Student: The target is an SGNH/GDSL hydrolase family protein from Colwelliaceae: MIGSSIFEFWQQPNWAPLNVCNHAVRGTQSQYWCDRDLSTLPKAKSYLLYCGSNDLIYGVAPKKTVENIKTVLTTLMRLQPTANIGYFSIMACPQKETAGQLEIIDDINQQIKTFIDRDKRLIRKTATSKTTDNQKQIVNLHYFNFNHYIANDEQWFVDDGLHLTEEAYQMLDEQLNAVLSRWATLC

The starting minibinder, our first template, is: MTANERKYRRAIRYIELLIDLIEEAGRKIASGDATDEDRAAYEEMKRRLAELIPKAIEHFLASLQ

Computed backbone of the complex, before any changes:
Amino acid sequence: MIGSSIFEFWQQPNWAPLNVCNHAVRGTQSQYWCDRDLSTLPKAKSYLLYCGSNDLIYGVAPKKTVENIKTVLTTLMRLQPTANIGYFSIMACPQKETAGQLEIIDDINQQIKTFIDRDKRLIRKTATSKTTDNQKQIVNLHYFNFNHYIANDEQWFVDDGLHLTEEAYQMLDEQLNAVLSRWATLC
Amino acid sequence: MTANERKYRRAIRYIELLIDLIEEAGRKIASGDATDEDRAAYEEMKRRLAELIPKAIEHFLASLQ
């Protein structure tokens, strides 16, 4: 796992049989992960990214946030051509609702989803070419809609309206266990 | 606590965070280390602050009823 505080505070995900390494860093913007040398990450079968929420408070333009997230995903695909790579959408939350930013979040998320869906089709088309034996890339780029698994409801967030309660993480583990376990083993 | 009190407290917390970030960006600009992107982000944060203050006051006044 890489990204910002939502992932950093997810310290013991119950995604058995997966062995999860958490490299998330709180307070990070999408630019941090663009600037980091991602080749220093431990080799893994699957990578999960969550970032972009902090960009909104830091005054980063939504277009720049989208460009940065695409760059991180593309870099991971290049460095780890046989890995599964997942992106979790920017979470709708009470903090962002109070700030009037839910529409901006939806727009960013839709652009990343469109990128992932198009890129997945391009990779599949290339994989059916004659070069599959020695240069086979089994890239499973996937979009996870966080807002499918957790509602924008006060009960799931601490008093800042952004960070999740322990109960929210337990509920996410229950919702995501089978999905992530199956997805992470596709390689 | 009422819905308007929650919205008010959350808006104040967001404003406090924006003020801290604006001050940090302002110091970077003053030191001459800021990029054009840093200056654009600084102006955007100030604009967001100016929009959020009236909303916080609105929630506070509504919470008094």

Tutor: All structures and binding changes here are a model's predictions, not measurements.

Student: The first design is Y14→W/L18→R/E37→I. Binder Y14 lies against target I57, Q95 and A99 and hydrogen-bonds to Q101. L18 grazes target I57, and E37 forms a salt bridge with target K64. What happens?

Tutor: Predicted affinity falls sharply, so the template stays. No reliable binding arrangement emerges. Tryptophan may fit poorly in the tyrosine's place, but the lost salt bridge or added charge could also matter.

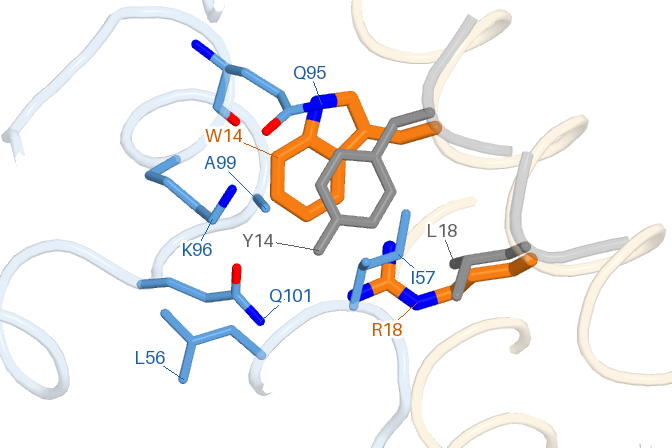
Y14→W/L18→R laid onto the template's pose near target I57, Q95, A99 and Q101, with old side chains gray, new ones orange and target residues blue. The close-ups each come from a single predicted structure, whose polar contacts are dashed; the discussion ignores those that don't recur across predictions.

Student: What about R13→F/E37→A/M45→Q? R13 rests on target D160, E37 pairs with K64, and M45 meets Y58.

Tutor: It underperforms in silico and is dropped. Its placement is uncertain, but it plausibly suffers from removing two charges that complement the target and making a hydrophobic contact polar.

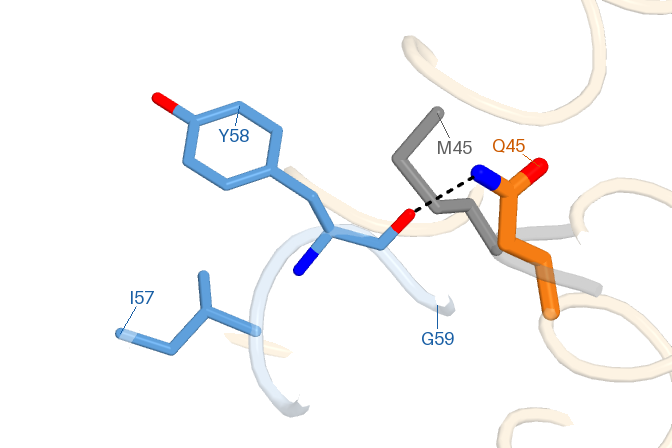
M45→Q near target I57, Y58 and G59.

Student: And L17→R/I57→V? L17 touches the target's I57, while the binder's own I57 has no consistent target contact.

Tutor: This is expected to be a stronger binder and becomes the template. R17 still touches target I57, V57 stays off the interface, and binder L52 gains contact with target A99. Arginine's long stem may stand in for leucine while offering a polar tip, though neither replacement is tested alone.

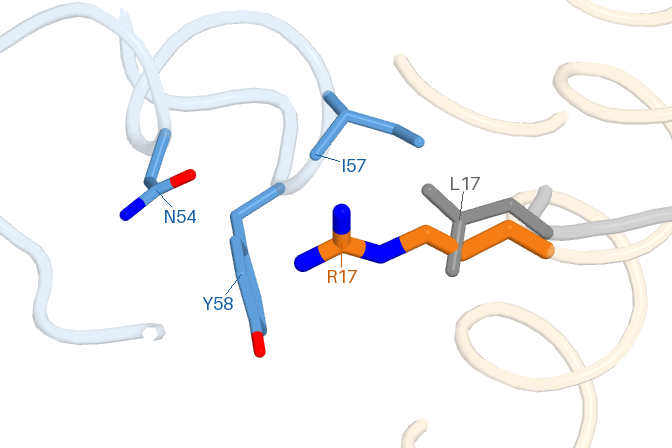
L17→R near target N54, I57 and Y58.

Student: Next is R10→M/A11→T/R48→K. R10 contacts target P94, Q95, D160 and G161 and forms a salt bridge with E154. A11 brushes target T98, and R48 leans on Q101.

Tutor: Predicted affinity rises greatly, and all three replacements carry forward. M10 keeps the P94 and D160 contacts, T11 still only brushes T98, and K48 hydrogen-bonds to the backbone of target A99. Binder R6 and R13 gain salt bridges to target E154 and D159, respectively. These polar links may explain the gain, but no single replacement can take credit.

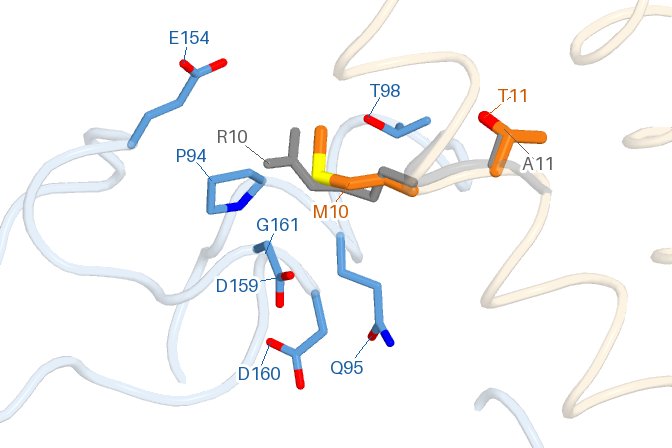
R10→M/A11→T near target P94, Q95, T98, E154 and D160.

Student: How does R17→I/K48→P fare, given that R17 rests on target I57 and K48 bonds to the A99 backbone?

Tutor: It is far inferior by the score, so the template holds. I17 only skims target Q95, and P48 contacts G59 instead of bonding to A99. Proline lacks lysine's amino group and may also distort the binder's second helix.

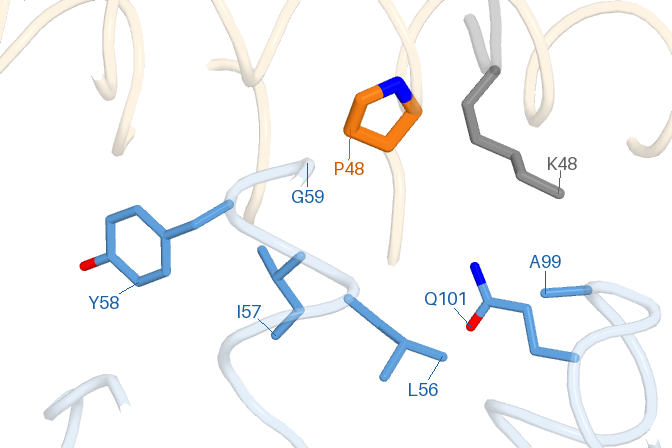
K48→P near target G59, A99 and Q101.

Student: Consider Y14→F/R17→L/E37→D. Y14 bonds to target Q101 and, like R17, touches I57, while E37 pairs with K64.

Tutor: This is predicted to destabilize the complex and is set aside. F14 keeps target Q95 and A99 but loses I57 and the Q101 bond. L17 touches I57, and D37 hardly reaches K64. The missing hydroxyl and shorter acid may outweigh gains elsewhere, including a hydrogen bond from binder K55 to the backbone of target T98.

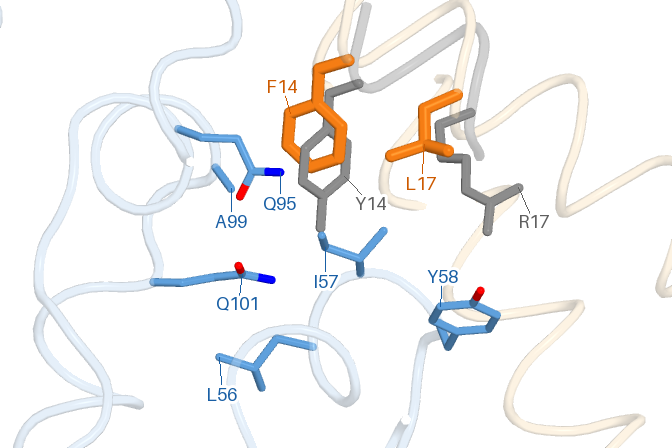
Y14→F/R17→L near target I57, Q95, A99 and Q101.

Student: What of R13→E/R17→L? R13 lies on target D159 and D160, with a salt bridge to D159, and R17 lies on I57.

Tutor: A much weaker binder is expected, and the template is unchanged. The model cannot place it with confidence. Glutamate beside two target aspartates probably causes repulsion, and losing R17 may add to the cost.

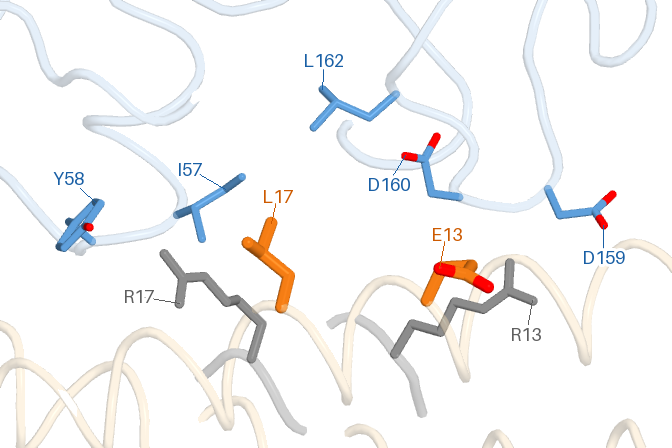
R13→E/R17→L near target I57, Y58, D159 and D160.

Student: And Y14→F/R17→F? Both old residues contact target I57, and Y14 also bonds to Q101.

Tutor: It underperforms badly in silico and is not kept. There is no dependable structure to inspect, but phenylalanine offers no side-chain hydrogen bonds, and a rigid ring may suit position 17 less than flexible arginine does.

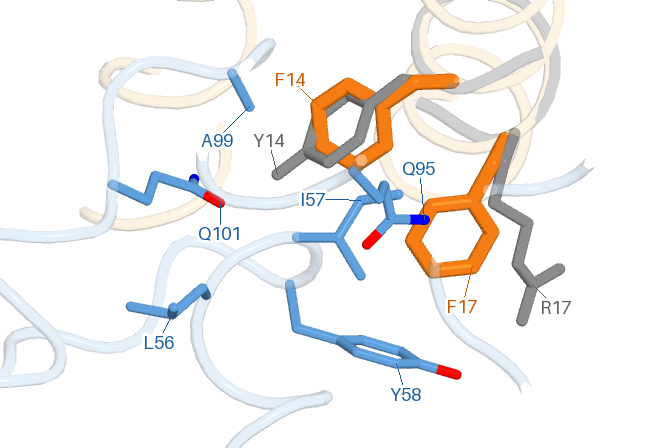
Y14→F/R17→F laid onto the template's pose near target I57, Y58, Q95 and Q101.

Student: R13→H/L21→K/E37→Q changes the partners of target D159 and K64, plus a leucine lying on target I57 and Y58. What follows?

Tutor: Predicted affinity falls steeply, leaving the template in place and the variant's position unresolved. Giving up both salt bridges is a likely cause, although lysine beside a hydrophobic patch could contribute.

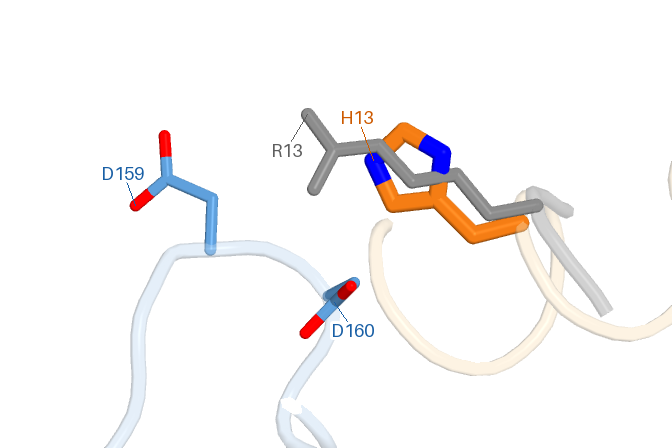
R13→H near target D159 and D160.

Student: How about Y14→Q/M45→F? Y14 nestles among target I57, Q95, A99 and Q101, and M45 sits against Y58.

Tutor: By the score it is far inferior, so neither replacement stays. No trustworthy complex is predicted. Glutamine can hydrogen-bond but probably cannot replace the ring's broad surface, and phenylalanine might crowd Y58.

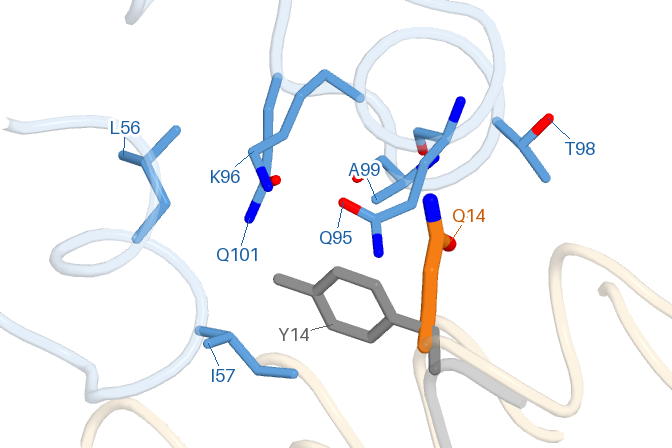
Y14→Q laid onto the template's pose near target I57, Q95, A99 and Q101.

Student: Then R13→Y/Y14→F? R13 has the salt bridge to target D159, and Y14 the hydrogen bond to Q101.

Tutor: The pair is predicted to destabilize the complex severely and is discarded. Y13 still touches target D159 and D160, and F14 touches I57, Q95, A99 and Q101, but both polar links vanish. Binder R9 picks up a salt bridge to D159 without rescuing the design. This suggests that packing alone is insufficient at one or both positions.

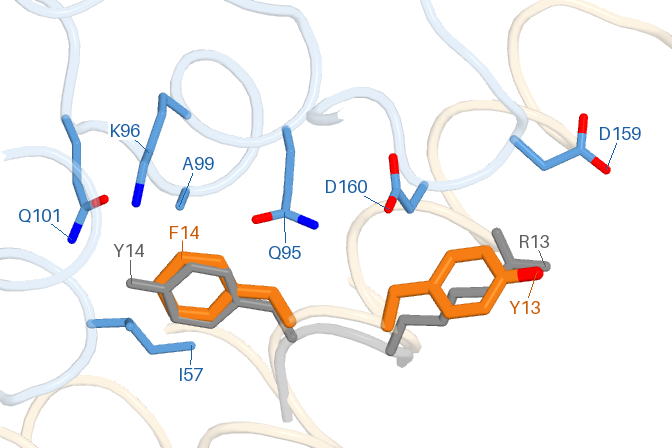
R13→Y/Y14→F near target I57, Q95, Q101, D159 and D160.

Student: What does L18→F/A41→L do? L18 just grazes target I57, and A41 sits against G59.

Tutor: It is expected to bind much more weakly, so we keep the template. No reliable contacts explain why. Both replacements add bulk, which may prevent the close approach that alanine allows opposite glycine.

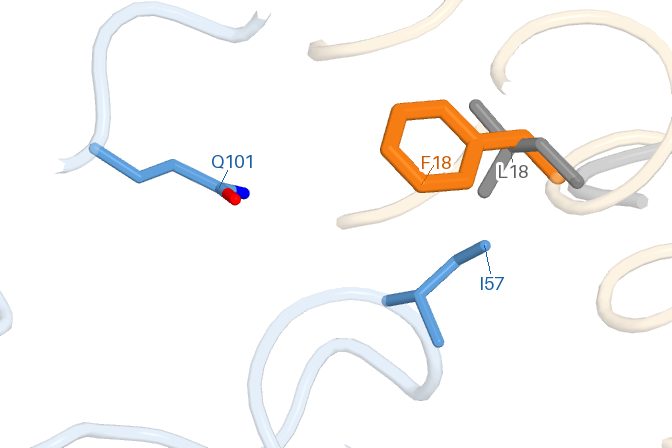
L18→F laid onto the template's pose near target I57 and Q101.

Student: And T11→D/L18→Q/L21→T? T11 and L18 lightly touch target T98 and I57, respectively, while L21 covers I57 and Y58.

Tutor: Predicted affinity falls a long way, with no clear placement, and the template stands. Trading two leucines for polar residues might weaken the binder's own helical packing as well as its contact surface.

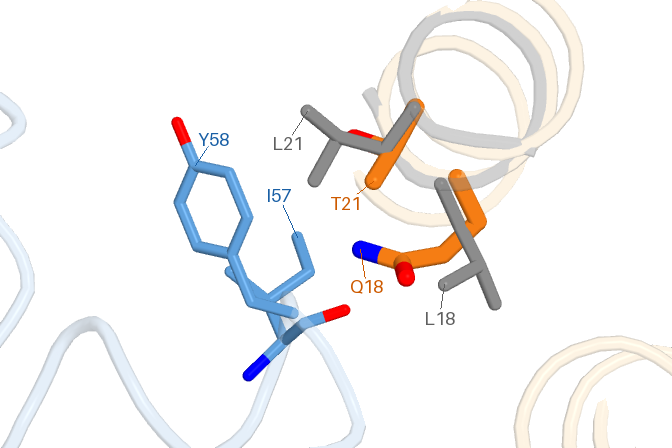
L18→Q/L21→T laid onto the template's pose near target I57 and Y58.

Student: What about E37→I/A41→I/E44→V? E37 pairs with target K64, and A41 and E44 both meet G59.

Tutor: This underperforms heavily in silico and is not adopted. The binder moves to another site, with I37 on target H142, R182, W183 and L186, I41 on H148 and V179, and V44 on Y149 and Q175. The new hydrophobic stripe seems a poor match for the original site.

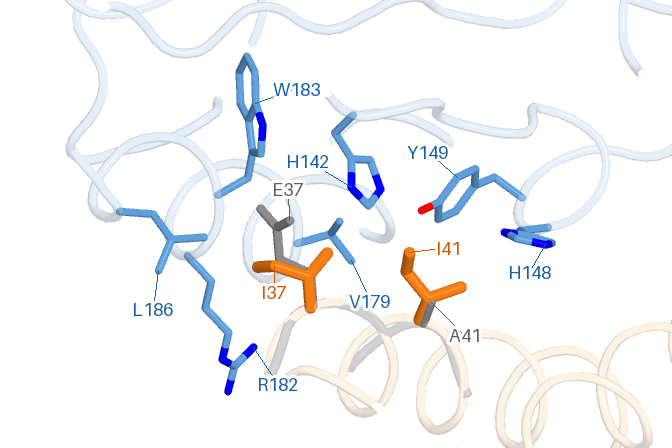
E37→I/A41→I, with the template laid onto the variant's pose, near target H142, H148, V179 and W183.

Student: How does M10→R/L21→G/H59→W fare? M10 touches target P94 and D160, L21 touches I57 and Y58, and binder H59 has no lasting target contact.

Tutor: It outperforms the template in silico and replaces it. R10 contacts target P94, D160 and G161, hydrogen-bonds to T98 and regains its E154 salt bridge. W59 rests on T98, while G21 scarcely reaches Y58. Binder Y14 gains a hydrogen bond to the backbone of target L56, and R17 gains one to N54. These additions may outweigh the lost leucine contacts, though the three effects cannot be separated. Methionine at position 10 may therefore not have driven the earlier gain.

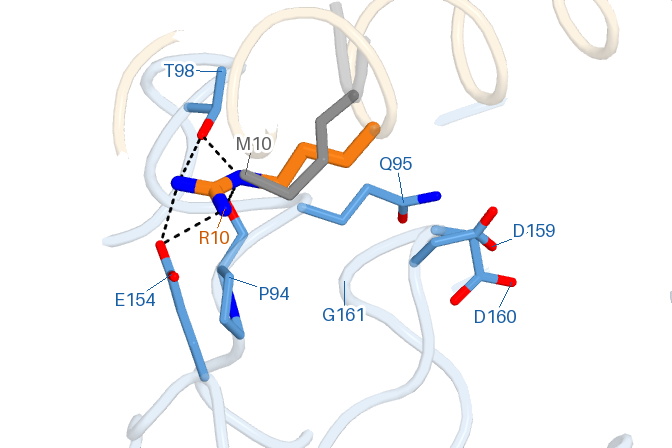
M10→R near target P94, T98, E154, D160 and G161.

Student: Which design is best overall?

Tutor: That one, which is far superior to the start by the score. It carries A11→T/L17→R/L21→G/R48→K/I57→V/H59→W, with R10 restored: MTANERKYRRTIRYIERLIDGIEEAGRKIASGDATDEDRAAYEEMKRKLAELIPKAVEWFLASLQ

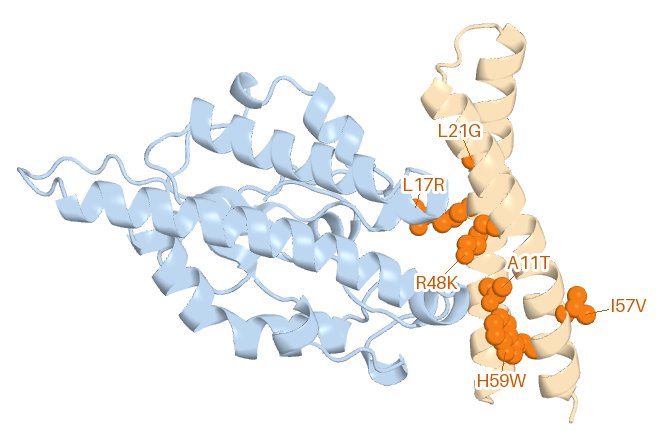
The final complex, with the target pale blue, the binder pale orange and side chains that differ from the start as orange spheres.

Student: So what does this target want from a binder?

Tutor: On the first helix, the predictions favor arginines at 6, 10 and 13 facing the target's acidic E154, D159 and D160, although methionine is tolerated at 10. They favor tyrosine at 14, with its ring against target I57, Q95 and A99 and hydrogen bonds to Q101 and the L56 backbone. Arginine at 17 similarly combines contact with target I57 and bonds to N54 and Y58.

On the second helix, they favor glutamate at 37 for target K64, small A41 alongside E44 against G59, methionine at 45 on Y58, lysine at 48 for the A99 backbone, and tryptophan at 59 on T98.

Because the replacements come in groups, each preference is an inference. The predictions argue against removing the charge at 13 or the hydroxyl at 14, shortening or neutralizing E37, adding bulk at 41, putting proline at 48, or making positions 37, 41 and 44 a hydrophobic stripe.